# A nanobody against a bacterial PIN domain protein

A tyrosine on one helix of the target, a bacterial PIN domain-containing protein, lies among several side chains of the starting nanobody. Around it spreads a mostly helical surface of hydrophobic and charged residues. All structures and outcomes here are computational predictions, and none has been confirmed by experiment.

Target sequence: MTDFKRVFVDTSPIIYYLENSALYRDKIKHFFEMCLDNNIEIVTSTITVEEYLVFPYASGRMEFADNFKRFIAYMNIQVIEIDCEIAEQAAKIRGKFKHFKAMDSLQIAAAKVSKCDMFFTNDKQLKQEKELPCMTMDDL

Starting nanobody: EVQLVESGGGLVQTGDSLRLSCAASGSDIDDAYAAWFRQAPGKQRELVARVNSSDKTYYADFAKVRFTISRDTAKQTVYLQMSSLRPEDTAVYYCAVLDDFFAYWGQGTQVTVSS

Here is the predicted structure of the unmutated complex.
Amino acid sequence: MTDFKRVFVDTSPIIYYLENSALYRDKIKHFFEMCLDNNIEIVTSTITVEEYLVFPYASGRMEFADNFKRFIAYMNIQVIEIDCEIAEQAAKIRGKFKHFKAMDSLQIAAAKVSKCDMFFTNDKQLKQEKELPCMTMDDL
Amino acid sequence: EVQLVESGGGLVQTGDSLRLSCAASGSDIDDAYAAWFRQAPGKQRELVARVNSSDKTYYADFAKVRFTISRDTAKQTVYLQMSSLRPEDTAVYYCAVLDDFFAYWGQGTQVTVSS
């Protein structure tokens, strides 16, 4: 069914899944189950950790933070730290696509440096980076 | 809320067999994903075995021959049958269940394999 073996998952698919988005929940659930069933490696970065945890900390809803951490552990998601190599790669990407936001360029760079062969996000503009195949929730 | 309670750990000798049990309460696990993980001192947690919603199983390489994961839906229990145990199998073993939005983890059971 799929050609990829190592997928980088951006923050938004995780938010839509864990916060039970009625529009995308079943499709994203199927995506994660397909990854487990086919032993596809799931990767994200510390940017995802920061972005997801903002709401729980701002609202005092720590049950969401706890579940996020347990979900990351269960799915065996590799969380990539953002280092200088990734930062330099992100600068090259953002220099090429000046309308990309800094955080998006860092996520794509983390995916490239960690050798992911697919990038999963909700931002269709990121498909402009052709060196890394990109899927969105509409592709599910 | 789902609660997971592991049991069956202990001190055994090389070559022994041991069955770990994970009793689930608070939710039906018939269609859930269930897994066993382990963590040895100073090492990262690692997947041992997983069973999906259709009872298909997946094993880490070290477990494929010696360990068997199974589910008993009548008892709402997940098992890990371990045979031919070796000192490198010494670890805390954790049961985990994925139920849609939530991942649930047990507190772990210690398995120690002496030579």

Numbering is sequential along each chain, with no antibody scheme applied. Every mutation is in the nanobody, and each round is compared with the working design, the best so far.

## Round 1: R50F and L98P

R50 in CDR2 lies against target L36 and hydrogen-bonds to its backbone, while L98 in CDR3 packs on target F71 and Y74. The double mutant ranks far lower and is dropped. It has no reliable binding pose. Phenylalanine cannot make arginine's hydrogen bond, and proline may distort CDR3, so either could be responsible.

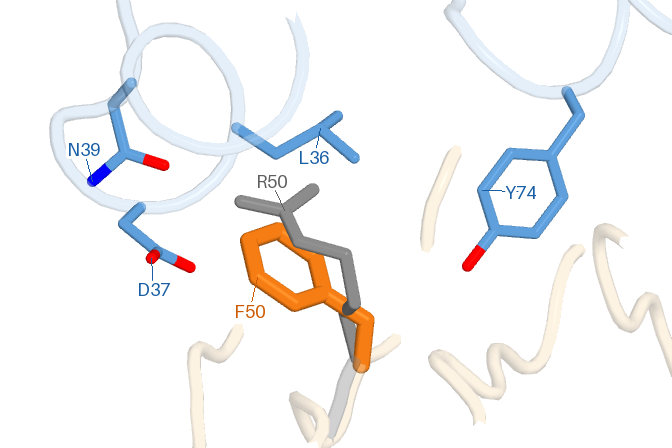
R50F, overlaid on the earlier pose near target L36, D37, N39 and Y74, with the old side chain gray, the new one orange and target residues blue. The close-ups each come from a single predicted structure, whose polar contacts are dashed; only those that persist from model to model count as bonds in the text.

## Round 2: A34P and F102W

A34 in CDR1 grazes target Y74, and F102 in CDR3 rests on target N67. The variant is expected to be a stronger binder and becomes the working design. W102 covers target E63 and F64 as well as N67. P34 still only grazes Y74, but its nanobody neighbor Y33 gains a backbone hydrogen bond to it. The broader ring and a stiffer CDR1 may both contribute.

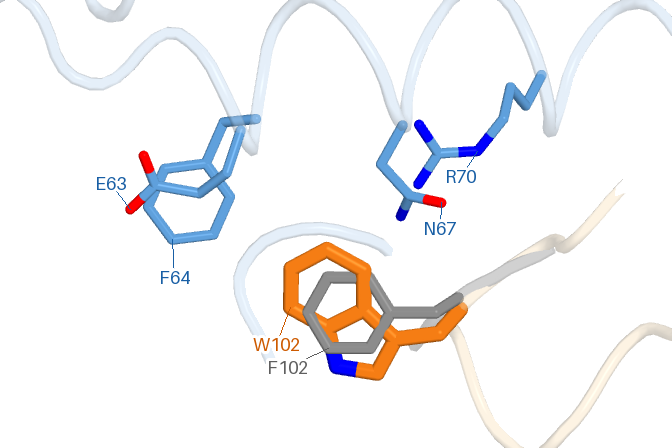
F102W beside target E63, F64, N67 and R70.

## Round 3: Y58H

Y58 in CDR2 packs against target N39, a loop residue. With histidine there, the ranking is essentially unchanged, and tyrosine stays. H58 keeps the contact and adds a hydrogen bond to N39, which may be worth little where water competes for it.

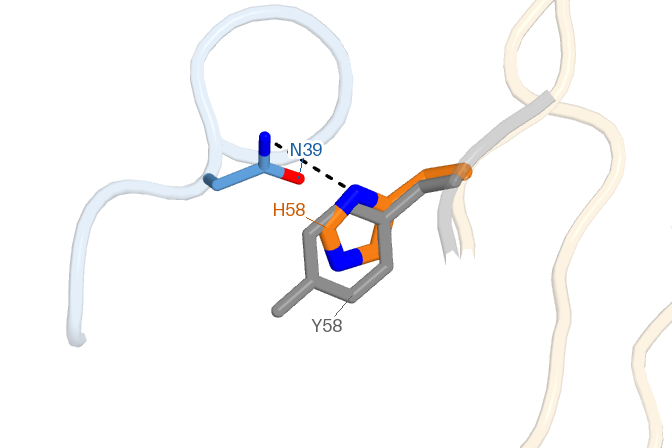
Y58H beside target N39.

## Round 4: Y58F and L98F

Y58 touches target N39, and L98 sits on target F71 and Y74. This pair ranks lower and is discarded. F58 shifts to target D37, while F98 adds target Y17 and M75 to leucine's partners. Despite that wider reach, the ring may crowd the patch, or the lost hydroxyl at 58 may matter.

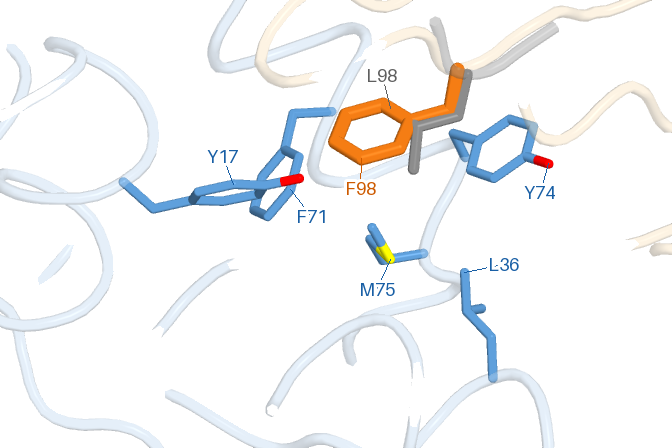
L98F among target Y17, L36, F71, Y74 and M75.

## Round 5: F101G and W102F

In CDR3, F101 packs on target Y17, L18 and N20, and its backbone bonds to target N67. W102 spans target E63, F64 and N67. The variant ranks about level with the working design, which is retained. G101 makes backbone hydrogen bonds to Y17 and N67, whereas F102 only brushes N67. Both mutations could be neutral, or their effects could cancel.

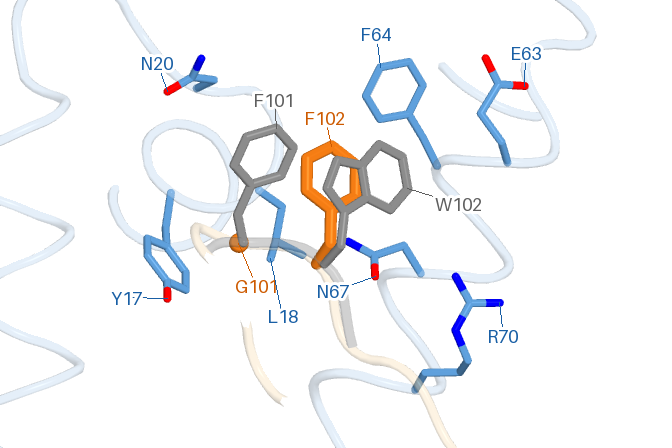
F101G and W102F near target Y17, L18, N20, E63, F64, N67 and R70.

## Round 6: R50N and F101W

R50 holds target L36 through packing and a hydrogen bond, and F101 lies on target Y17, L18 and N20. A weaker binder is expected, so neither mutation is kept. N50 scarcely reaches L36, and W101 keeps Y17 and the backbone bond to N67 but leaves L18 and N20. Asparagine may be too short, tryptophan too bulky, or both.

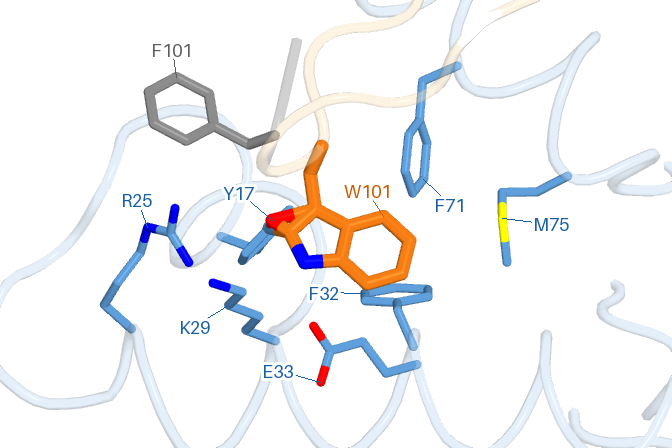
F101W with target Y17, R25, K29, F32, E33, F71 and M75.

## Round 7: A103V

A103 in CDR3 packs on target R70 and F71, with backbone hydrogen bonds to target N67 and R70. Valine leaves the ranking about where it was and is not adopted. It preserves those contacts and reaches target Y74, but nanobody L98 loses target F71, which suggests an even trade.

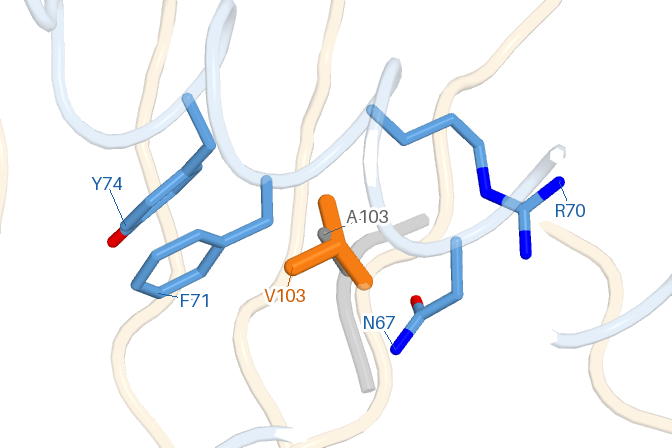
A103V beside target N67, R70, F71 and Y74.

## Round 8: N52R and D100N

N52 in CDR2 hydrogen-bonds to target D37. D100 in CDR3 forms salt bridges with target R25 and K29, and its backbone bonds to target Y17. The variant ranks lower and is set aside. R52 merely packs on D37, while N100 keeps the Y17 bond but replaces both salt bridges with a hydrogen bond to K29. Losing the charge beside two basic residues is a plausible cost, though R52 may share the blame.

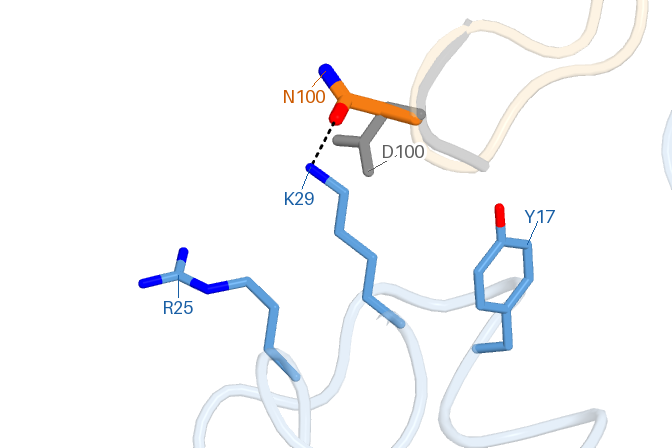
D100N near target Y17, R25 and K29.

## Round 9: W102Y

W102 covers target E63, F64 and N67. The tyrosine variant is expected to be a weaker binder, so tryptophan remains. Y102 packs only on N67, and nanobody F101 loses its backbone bond to that residue. A single ring seems too small to span this patch.

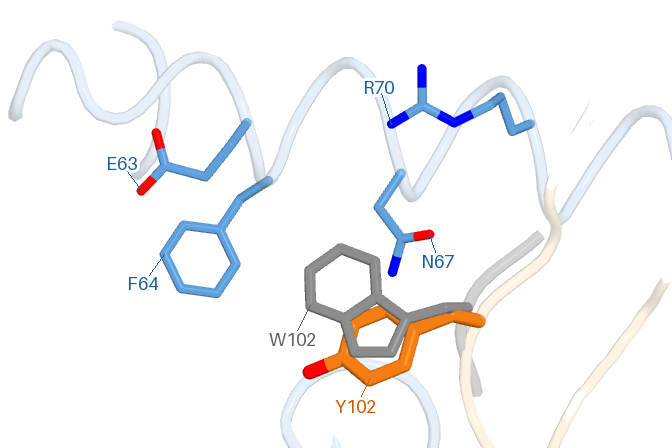
W102Y beside target E63, F64, N67 and R70.

## Round 10: Y58N and Y104F

Y58 rests on target N39, and Y104 in CDR3 just skims target R70. The ranking barely moves, and the working design stands. N58 hydrogen-bonds to the backbone of target L36, while F104 makes no lasting contact. Nanobody Y33 gains a bond to target E33 but stops packing on L36, so gains and losses may balance.

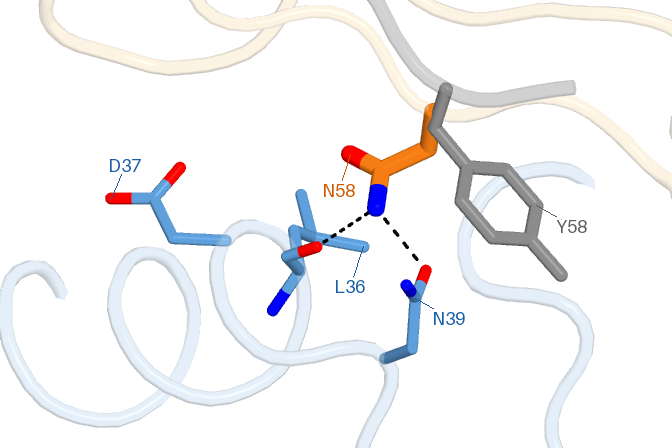
Y58N near target L36, D37 and N39.

## Round 11: S53P and Y58N

S53 in CDR2 has no consistent target contact, and Y58 packs on target N39. This combination ranks higher and is carried forward. N58 bonds to the backbone of target D37, nanobody R50 gains packing on target Y74, and P53 stays clear of the target. Since Y58N brought no gain alongside Y104F, proline may help by stiffening CDR2, but neither mutation is tested alone.

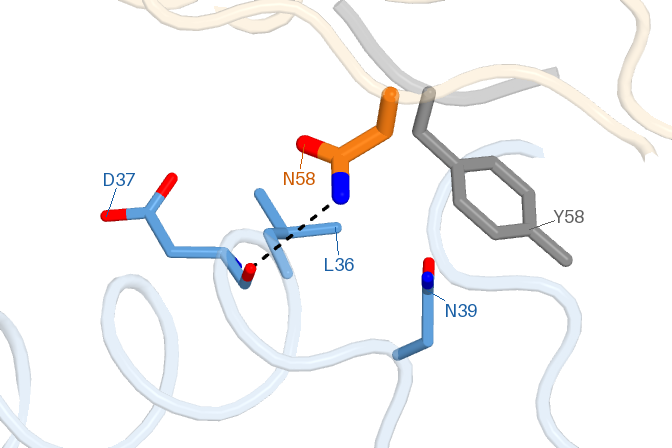
Y58N with target L36, D37 and N39.

## Round 12: R50Y and A96L

R50 now packs on target L36 and Y74 and bonds to the L36 backbone. A96, at the base of CDR3, also touches Y74. A much weaker binder is expected, and the pair is rejected. No dependable pose emerges. Two bulky replacements may overcrowd Y74, although their effects cannot be separated.

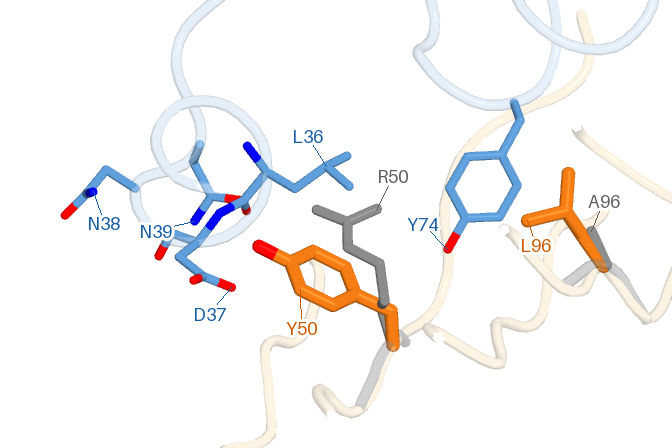
R50Y and A96L, overlaid on the earlier pose near target L36, D37, N38, N39 and Y74.

## Round 13: A103V

In the updated working design, A103 still contacts target N67, R70 and F71. Valine again makes no appreciable difference to the ranking, and alanine stays. As before, V103 gains target Y74 while nanobody L98 loses F71, as though the two side chains compete for space.

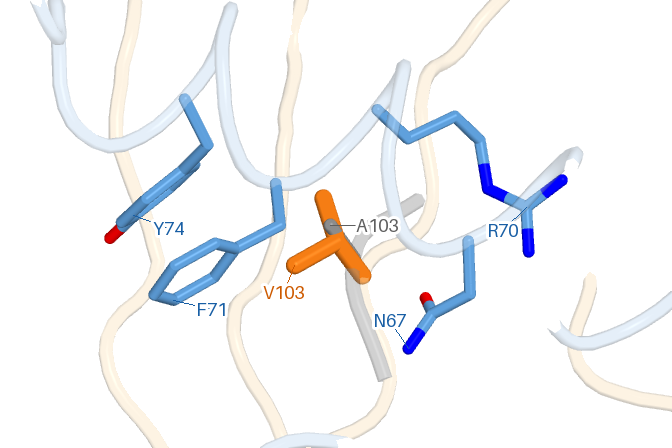
A103V among target N67, R70, F71 and Y74.

## Round 14: F101G

F101 packs on target Y17, L18 and N20, with a backbone bond to target N67. Glycine ranks higher and enters the working design. The ring's packing disappears, and G101 bonds through its backbone to both N67 and Y17, while nanobody D100 loses its own bond to Y17. Glycine's flexibility may let the loop settle more comfortably. In hindsight, W102F probably offset this benefit in round 5.

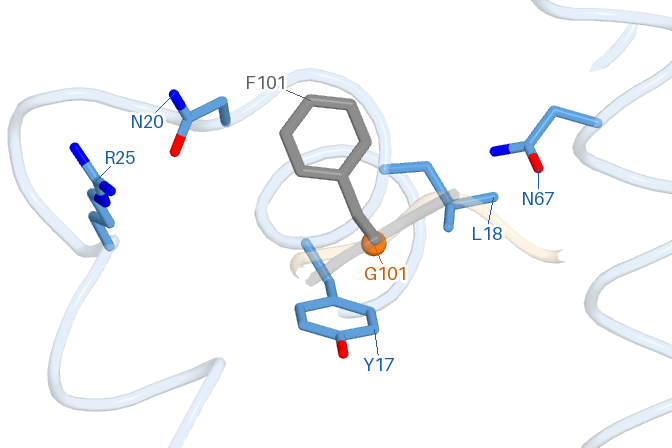
F101G near target Y17, L18, N20, R25 and N67.

## Round 15: W102Y and A103V

W102 lies across target E63, F64 and N67, and A103 contacts target N67, R70 and F71. Together the mutations rank lower and are not kept. Y102 hardly touches N67, and V103 again adds target Y74. Tyrosine is the likelier cause, given how each mutation fared alone.

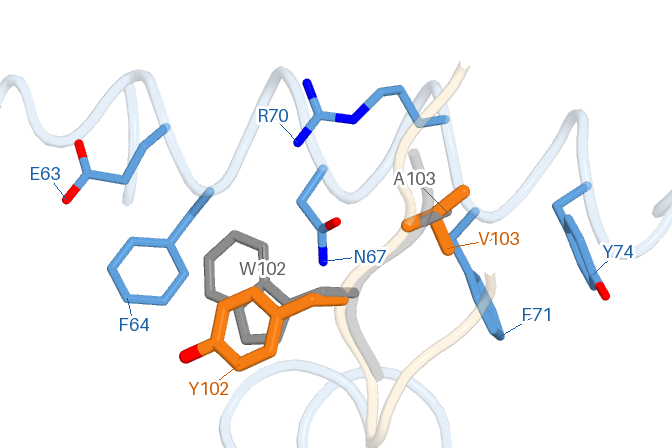
W102Y and A103V with target E63, F64, N67, R70, F71 and Y74.

## Round 16: N52K

N52 hydrogen-bonds to target D37. Lysine is expected to give a weaker binder, so asparagine stays. K52 forms a salt bridge with D37, but nanobody N58 loses a hydrogen bond to the backbone of target L36. As with arginine in round 8, a long basic side chain may fit poorly despite its complementary charge.

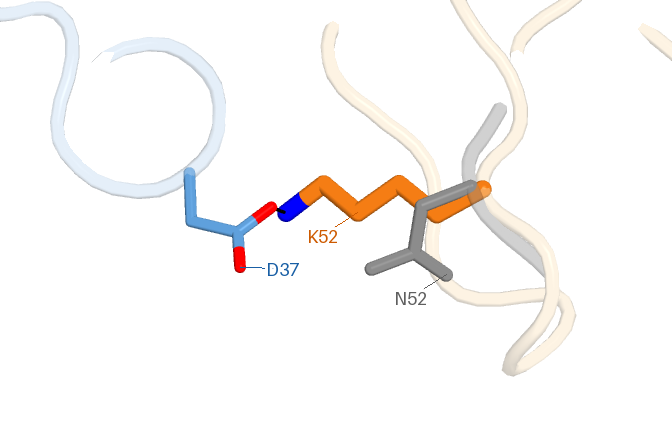
N52K beside target D37.

## What the predictions favor

The best design carries A34P, S53P, Y58N, F101G and F102W. It ranks far higher than the starting nanobody, and its interface is predicted with confidence.

Final nanobody: EVQLVESGGGLVQTGDSLRLSCAASGSDIDDAYPAWFRQAPGKQRELVARVNPSDKTNYADFAKVRFTISRDTAKQTVYLQMSSLRPEDTAVYYCAVLDDGWAYWGQGTQVTVSS

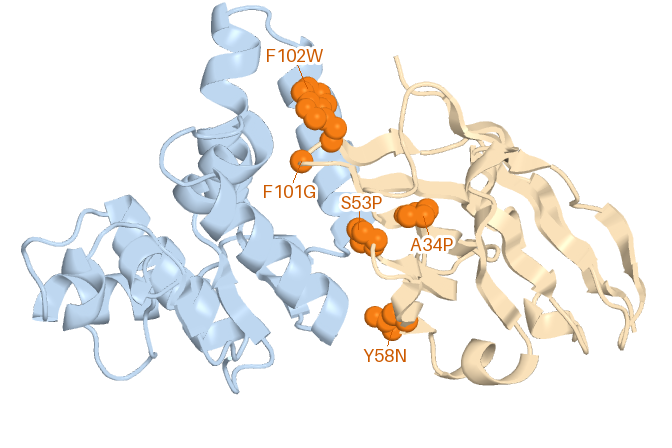
The final complex, with the target pale blue, the nanobody pale orange and the side chains that differ from the start as orange spheres.

Target Y74 is the center of the modelled interface, surrounded by nanobody A35, F37, R50, A96, L98 and W105. The predictions favor keeping this mix of small and large side chains. Valine at 103 adds nothing, and every variant replacing R50, A96 or L98 ranks lower, though always with two mutations present.

In CDR3, they favor tryptophan at 102 to span target E63, F64 and N67, glycine at 101 for backbone bonds to target Y17 and N67, and probably an acid at 100 facing target R25 and K29. Near target L36, D37 and N39, short polar side chains suit nanobody positions 52 and 58, although 58 is tolerant. Prolines at 34 and 53 accompany gains, but their individual roles are unresolved.

The changes to avoid, on these predictions, are a smaller ring at 102, a long basic residue at 52 and large added bulk around target Y74.